The target is an integron gene cassette protein from Xanthomonadaceae. Its binding site spans strands that mix aromatic, aliphatic and charged side chains, along with neighbouring loops and a short helical stretch.

Target sequence: MAMEKLSAYEQRAIEAIAASDPQRDVILAQLATGKCASRDYTGVGLYTNLAVDPSAALLDEARWKIEDMPKGHAEHPELPDGAGLILWVKDGYISCLESYTYEGSWPQDESLFRLAT

The starting design is a 92-residue minibinder: MEVLEEYKNDPENREKLRQRILKFFRRYGIDPERFISEEEIEEMLDAVYDRLKEEEYETLKEVRDAAKMILHVYVSQKIRQVLRRLRREAQQ

Co-folded model of the target and the binder:
Amino acid sequence: MAMEKLSAYEQRAIEAIAASDPQRDVILAQLATGKCASRDYTGVGLYTNLAVDPSAALLDEARWKIEDMPKGHAEHPELPDGAGLILWVKDGYISCLESYTYEGSWPQDESLFRLAT
Amino acid sequence: MEVLEEYKNDPENREKLRQRILKFFRRYGIDPERFISEEEIEEMLDAVYDRLKEEEYETLKEVRDAAKMILHVYVSQKIRQVLRRLRREAQQ
């Protein structure tokens, strides 16, 4: 019951990933029901564990080649090489947004991330 | 010769992936010597090579990029397991 809202950054990150993915409508439908189950800050990244409504339409994981998994990139003024984003899927549901810097520490002010599509 | 076979036949590629596992753990502040055995590392590398066989590649760069992404999947899963374990132990 201690579910939290996704942050504005997390919301924008998943929307950016979805925008370039062939299953974007399903990702966005799941995201609309999404809550944060927990956050794991690593010092160089963030794992946002997700819970979505189990009645939502399922993603077809077989439609992605491994190198075409739903992923993205974000820029931040404190990160010289930006951050990588991976949207993990389990049993047809978005399950975790992984965010990680290529260099440097995970920034304190996530509102400064700029998402590319 | 197939590009994948060329990649697999070069032992430096496997060693680079091994070092990448260790670097990944260290970047996350997790001592690989405490949290992943040599056997687990070799199993992870074998799994990467097995997964690579499921696709076709035109260049060595494509193989290297795919190998890195597959490895990231397995290392990230292991890192998440370690973080959960450490959290439980911290609650004692």

It meets the target mainly through helices 2 and 4. All structures and binding effects here are computed estimates that experiments would have to confirm. Each round is built on and compared with the reference, meaning the best design so far.

Round 1 makes the change H72M in binder helix 4. The histidine lies against target I86, E98 and Y100 and hydrogen-bonds to E98. With H72M in place, predicted binding is much stronger than for the starting design, and the variant becomes the reference. The methionine keeps only the Y100 contact, but the binder shifts: its K23 forms a salt bridge with target E103, its R27 also reaches E103, and its F24 meets target Y100. A flexible, nonpolar side chain may let helix 2 settle more closely on the target.

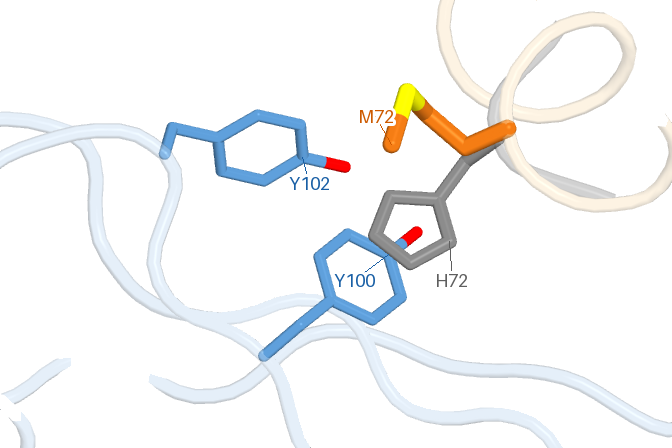
H72M beside target Y100 and Y102, with the old side chain in gray, the new one in orange and target residues in blue. Dashes in these pictures mark polar contacts in a single prediction; the description keeps to bonds found in a majority of the models.

Round 2 combines R27W and Y28V in helix 2. R27 touches target V44 and E103 and hydrogen-bonds to T101 and the G104 backbone, while Y28 rests on target T42, V44 and Y47. If this pair is introduced, binding is predicted to weaken greatly. The variant cannot be placed reliably on the target, so no contacts explain the result. Losing both the arginine's hydrogen bonds and the tyrosine's broad surface is a plausible cause.

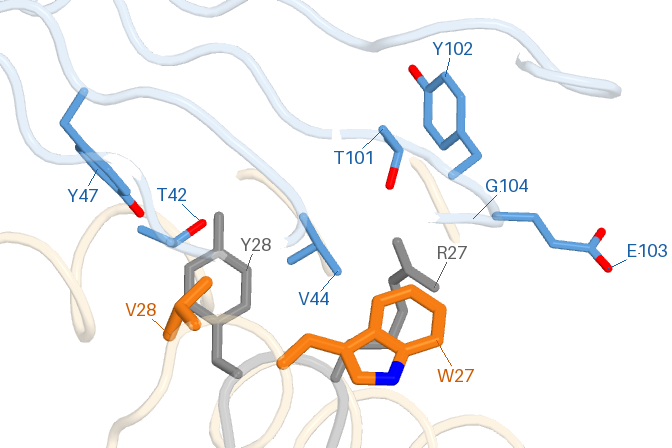
R27W and Y28V with target T42, V44, Y47 and T101 to G104.

Round 3 pairs R27L with S76M. Binder R27 hydrogen-bonds to target T101 and G104, and S76, in helix 4, to target E98. In predicted binding, this variant underperforms the reference by a wide margin. L27 retains only target V44, while M76 lies against target I86, E98 and Y100 without the serine's hydrogen bond. The added nonpolar contact seems a poor trade for the polar bonds, though either change could be responsible.

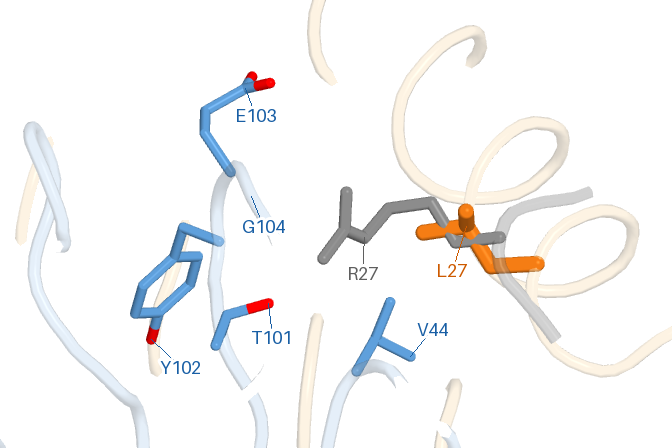
R27L near target V44, T101, E103 and G104.

Round 4 introduces R51E and S76D. R51, in helix 3, leans on target E67 and forms a salt bridge with D68, and S76 bonds to target E98. With both in place, modelled binding is far weaker than for the reference. No dependable bound arrangement emerges. Both changes put negative charge at positions that faced acidic target residues, so repulsion is the likely reason.

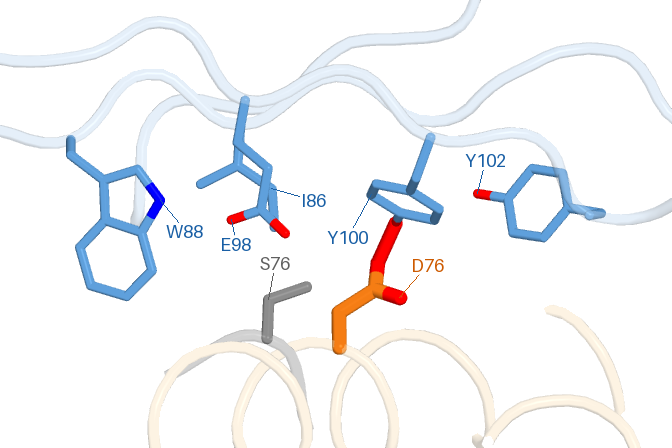
S76D among target I86, W88, E98 and Y100.

Round 5 tries R27L with M72W. Binder R27 engages target V44, T101, E103 and G104, and binder M72 sits against target Y100. If these changes are made, binding is expected to fall sharply. The binder's position is too uncertain to read contacts from. A rigid indole may not fit where methionine does, but its effect cannot be separated from that of the leucine.

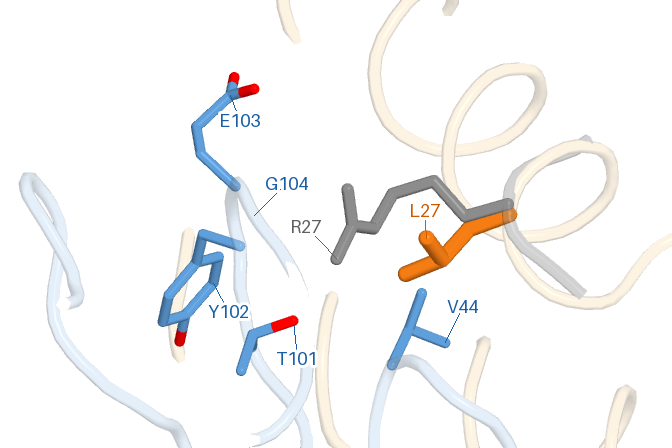
R27L shown against target V44 and T101 to G104.

Round 6 brings in R27Q and M69Q. R27 supplies hydrogen bonds to target T101 and G104, and the binder's M69 touches target K71 and G72. The variant's predicted binding parallels that of the reference, and neither change is kept. Q27 contacts only target V44 and Q69 only target K71, while binder E54 gains a salt bridge to target K65. Either the arginine's bonds are dispensable or something here offsets their loss, which suggests that the partner changes mattered in the earlier rounds at position 27.

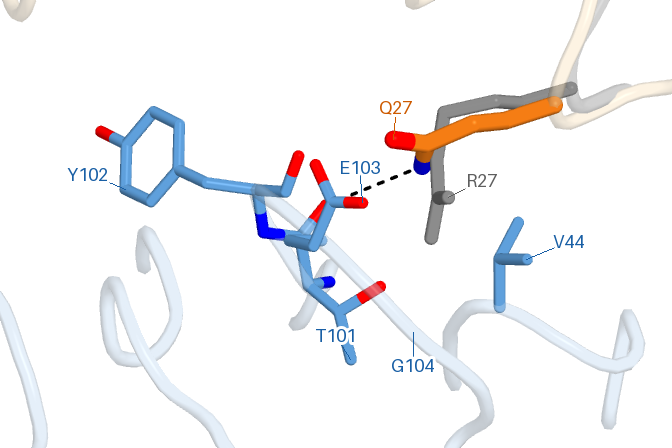
R27Q alongside target V44, T101, E103 and G104.

Round 7 makes K68Y and S76I, both in helix 4. K68 lies along target Y102, and S76 hydrogen-bonds to target E98. With the two in place, computed binding is much weaker than for the reference. Y68 finds no lasting partner, and I76 presses against target I86, W88, E98 and Y100. Helix 2 gains contacts with target Y102, but binder Y28 leaves target T42 and binder R80 leaves target Y47. As in round 3, a larger nonpolar group may deprive E98 of a useful polar partner.

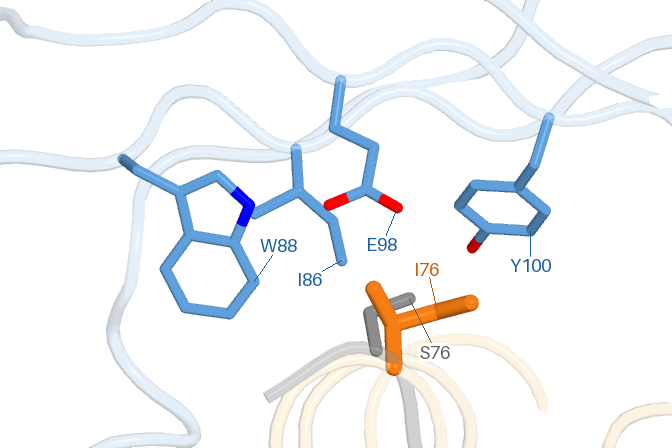
S76I with target I86, W88, E98 and Y100.

Round 8 alters helix 2 with F24R and Y28L. F24 touches target Y100, and Y28 covers target T42, V44 and Y47. If both are introduced, binding is predicted to stay about the same, so the reference stands. R24 keeps the Y100 contact and adds a salt bridge to target E98, whereas L28 reaches only T42. Binder E54 also pairs with target K65. The new charge pairs may balance the reduced packing at position 28.

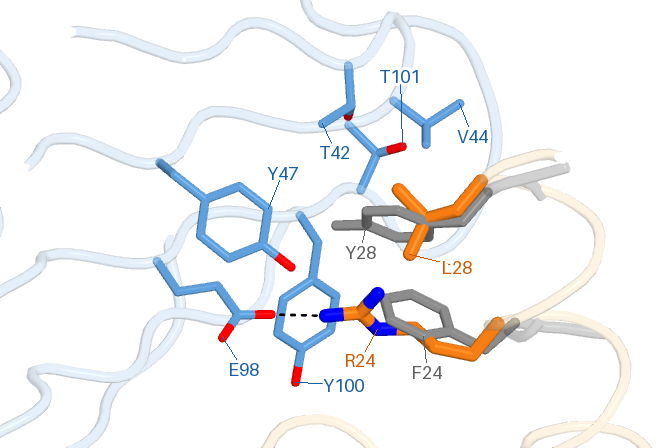
Y28L and F24R facing target T42, V44, Y47, E98 and Y100.

Round 9 replaces two tyrosines through Y28H and Y74F. Y28 spans target T42, V44 and Y47, while Y74, in helix 4, rests on target I66 and E67 and hydrogen-bonds to E67. This variant's modelled binding falls far short of the reference. H28 only grazes Y47, and F74 keeps the packing but has no hydroxyl to bond with E67. Each change removes an interaction with nothing in return, and both may contribute.

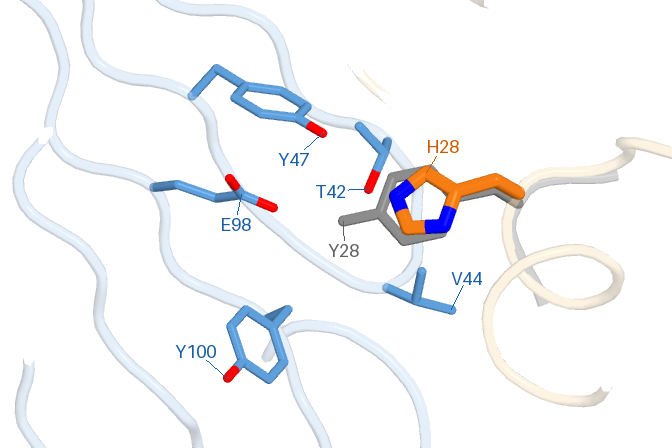
Y28H near target T42, V44 and Y47.

Round 10 changes adjacent residues with V73L and Y74E. V73 nestles among target I66, K71, I86 and W88, and Y74 contacts target I66 and bonds to E67. With these in place, predicted binding is far weaker than for the reference. The complex has no trustworthy geometry to inspect. Glutamate may be repelled by E67, and leucine may fit poorly in the valine's space.

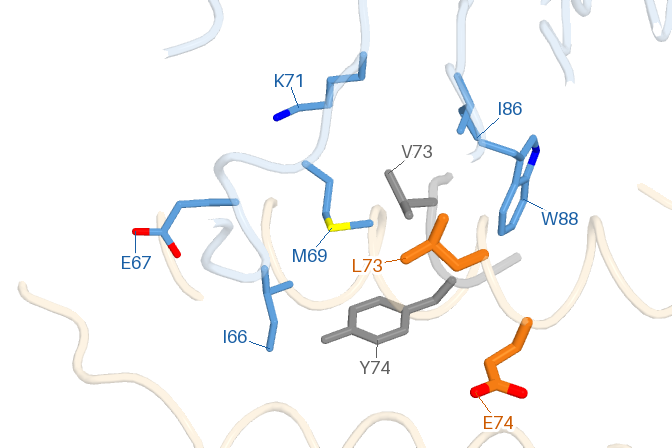
V73L and Y74E with target I66, E67, K71, I86 and W88.

Round 11 joins F24L to L83Y. Binder F24 contacts target Y100, and L83, late in helix 4, contacts target Y47. If the pair is introduced, computed binding drops steeply. Y83 spreads over target D40, T42 and Y47, but L24 makes no stable contact. Despite some other gains, including a hydrogen bond from binder Y28 to target E98, binder K23 and R51 lose their salt bridges to target E103 and D68. These losses appear to outweigh the extra surface covered.

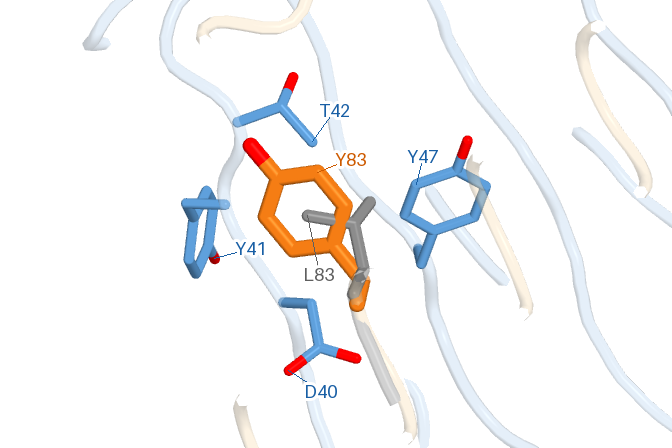
L83Y beside target D40, Y41, T42 and Y47.

Round 12 tests Y28R with R51K. Y28 lies over target T42, V44 and Y47, and R51 touches target E67 and pairs with D68. The variant is predicted to underperform the reference in binding. R28 keeps T42 and Y47 but loses V44. K51 preserves the salt bridge yet sits near the like charge of target K65, and binder E54 similarly approaches target E67. Binder V73 also loses target W88. Thinner packing and local repulsion probably add up.

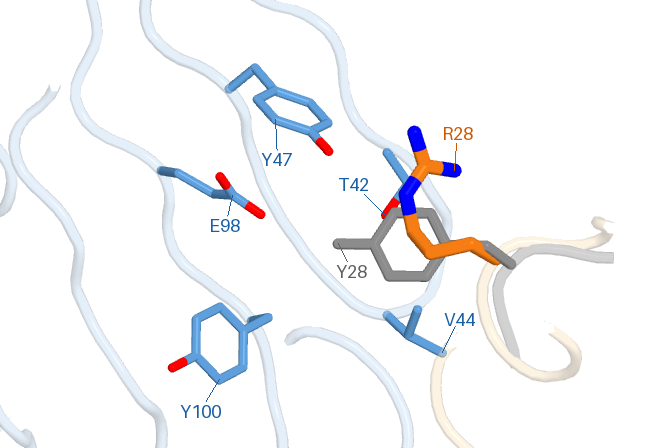
Y28R next to target T42, V44 and Y47.

Round 13 makes M69Y and S76R. The binder's M69 lies on target K71 and G72, and its S76 bonds to target E98. With both changes in place, expected binding is much weaker than for the reference. No reliable placement is found, so the cause is uncertain. Arginine could in principle pair with E98, but it may be too large for the serine's position, and the tyrosine adds further bulk.

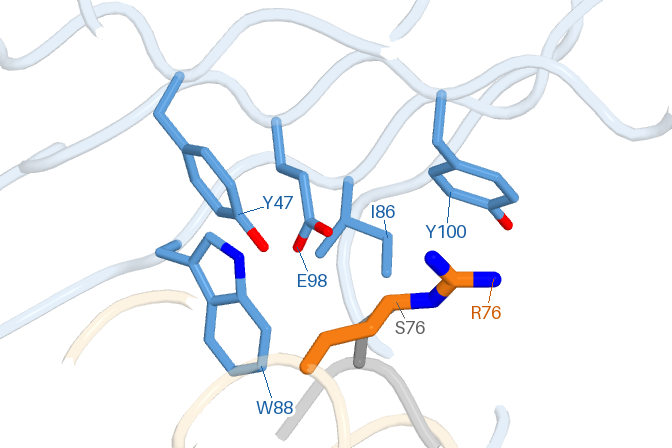
S76R amid target Y47, I86, W88, E98 and Y100.

Round 14 combines K23L and V73I. K23 forms a salt bridge with target E103, and V73 contacts target I66, K71, I86 and W88. If these are introduced, binding is predicted to weaken. L23 has no persistent contact with the target, and I73 picks up target E67 while losing W88. The missing charge pair is a likely cost, and the extra carbon at position 73 may also disturb the fit.

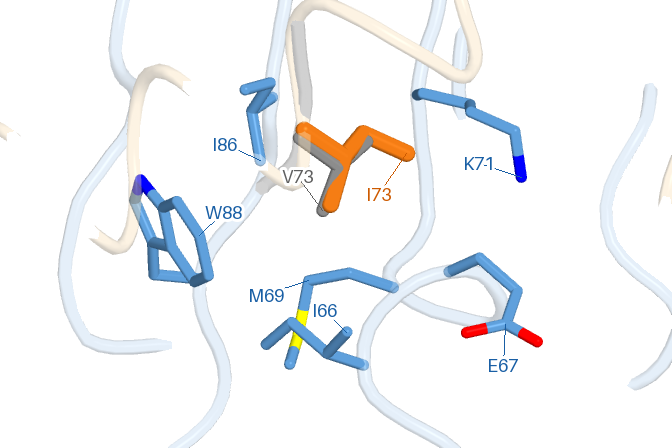
V73I among target I66, E67, K71, I86 and W88.

Round 15 introduces R20L and K68R. R20, in helix 2, only brushes target Y102, while K68 lies against it. This variant's predicted binding outperforms the reference, and both changes are carried forward. L20 and R68 both pack against Y102, and R68 adds a salt bridge to target D81. Binder K23 now bonds to the Y102 backbone and binder F24 reaches target V44 and Y102, although binder R27 loses target E103. Fuller enclosure of the Y102 ring may explain the gain, which cannot be assigned to either change alone.

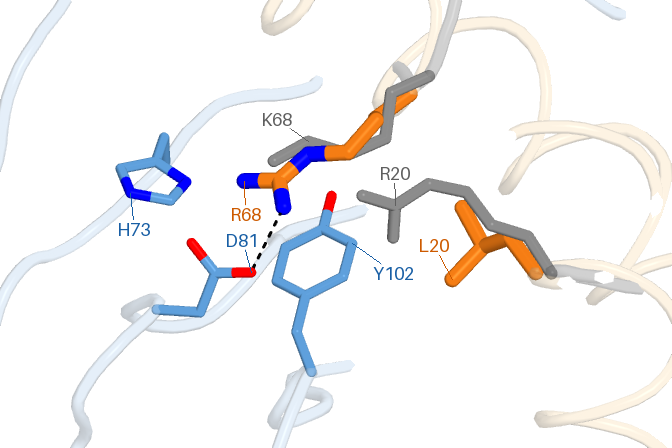
K68R and R20L with target H73, D81 and Y102.

Round 16 pairs F24Q with Y74H. In the new reference, F24 touches target V44, Y100 and Y102, and Y74 rests on target I66 and E67 with a hydrogen bond to E67. With this pair in place, modelled binding is stronger than for the reference, which the variant replaces. Q24 trades packing for a hydrogen bond to the target's T101 backbone, and H74 keeps the tyrosine's contacts and its bond. Binder R27, Y28 and I70 gain contacts with target E103, Y47 and E67 respectively, while binder R68 loses its bridge to target D81. The smaller polar side chains may allow a closer fit.

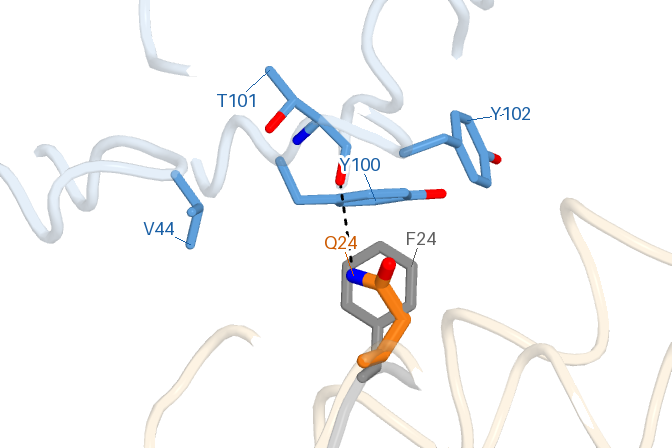
F24Q near target V44, Y100, T101 and Y102.

Round 17 tries Q24M and M72I. Q24 bonds to the backbone of target T101, and M72 now touches both target Y100 and Y102. If the two are introduced, binding is expected to weaken greatly. M24 meets Y100 but loses the backbone bond, and I72 leaves Y100 to contact target G84, I86 and Y102. Binder K23 loses its bond to Y102, and binder V73 moves off target W88. The branched isoleucine may seat helix 4 differently while the lost bonds loosen helix 2.

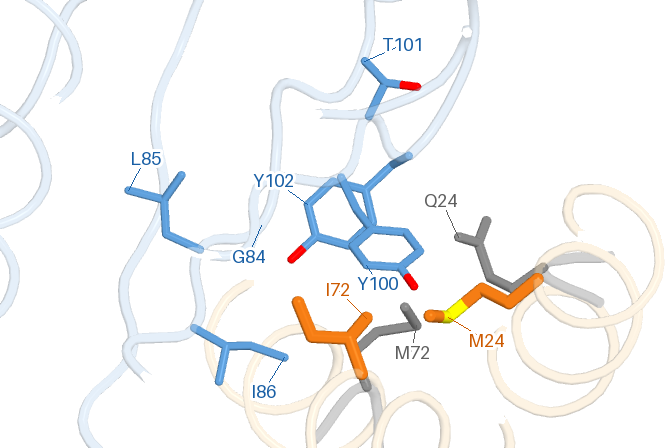
M72I and Q24M with target G84, I86, Y100, T101 and Y102.

Round 18 makes A47L and R51L in helix 3. Binder A47 just reaches target E67, and R51 forms salt bridges with target E67 and D68. In computed binding, the variant underperforms the reference. L47 still makes only marginal contact, and L51 touches E67 without pairing with either acid. Binder R68 regains target D81, but binder Q24 loses its bond to target T101. Nonpolar side chains seem ill suited to this acidic patch.

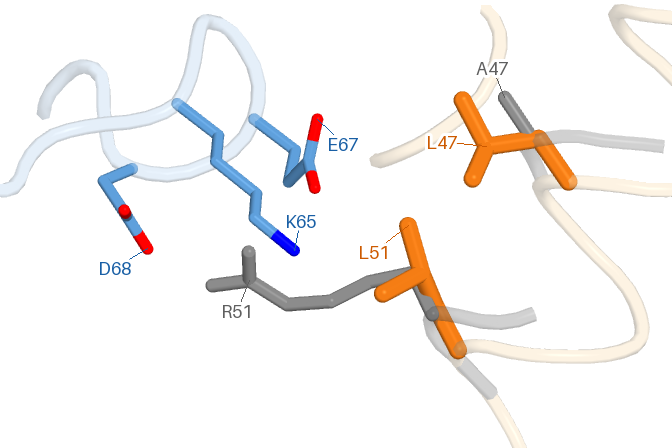
R51L and A47L opposite target K65, E67 and D68.

The best design overall is the round 16 variant, which carries R20L, F24Q, K68R, H72M and Y74H and is predicted to bind far more strongly than the start.

Its sequence: MEVLEEYKNDPENREKLRQLILKQFRRYGIDPERFISEEEIEEMLDAVYDRLKEEEYETLKEVRDAARMILMVHVSQKIRQVLRRLRREAQQ

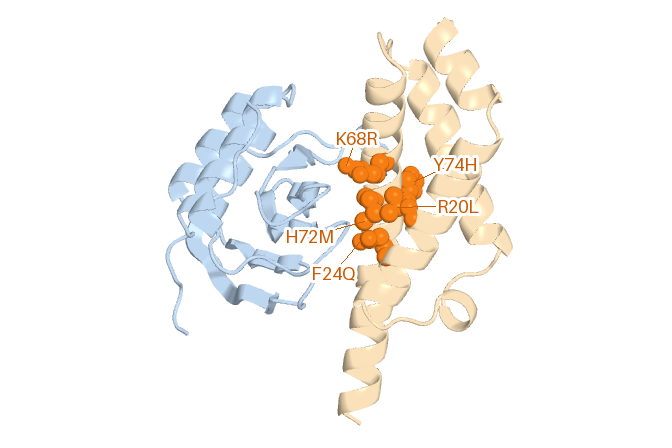
The final complex, with the target in pale blue, the binder in pale orange and side chains that differ from the start as orange spheres.

At the centre of this site, the predictions favor modestly sized side chains on binder helix 4. Methionine at 72, against target Y100 and Y102, has the clearest support because H72M is the only change tested alone. The other preferences are inferred from paired changes. Valine at 73 fits among target I66, K71, I86 and W88, and position 74 suits a ring that can hydrogen-bond to target E67. Serine at 76 bonds to target E98, and every variant with a bulkier or acidic residue there ranks far lower.

Around that centre, the predictions favor leucine at binder 20 and arginine at 68 flanking target Y102, glutamine at 24 bonding to the target's T101 backbone, and tyrosine at 28 covering target T42, V44 and Y47. The acidic edges suit positive partners, with binder K23 facing target E103 and binder R51 facing target E67 and D68. Binder R27 and Y28 make extensive contacts, though each is replaced in one pairing without a net predicted loss. The changes to avoid are those that put acids opposite the target's acids, swap salt bridges for nonpolar groups, or add bulk at binder positions 72, 73 and 76.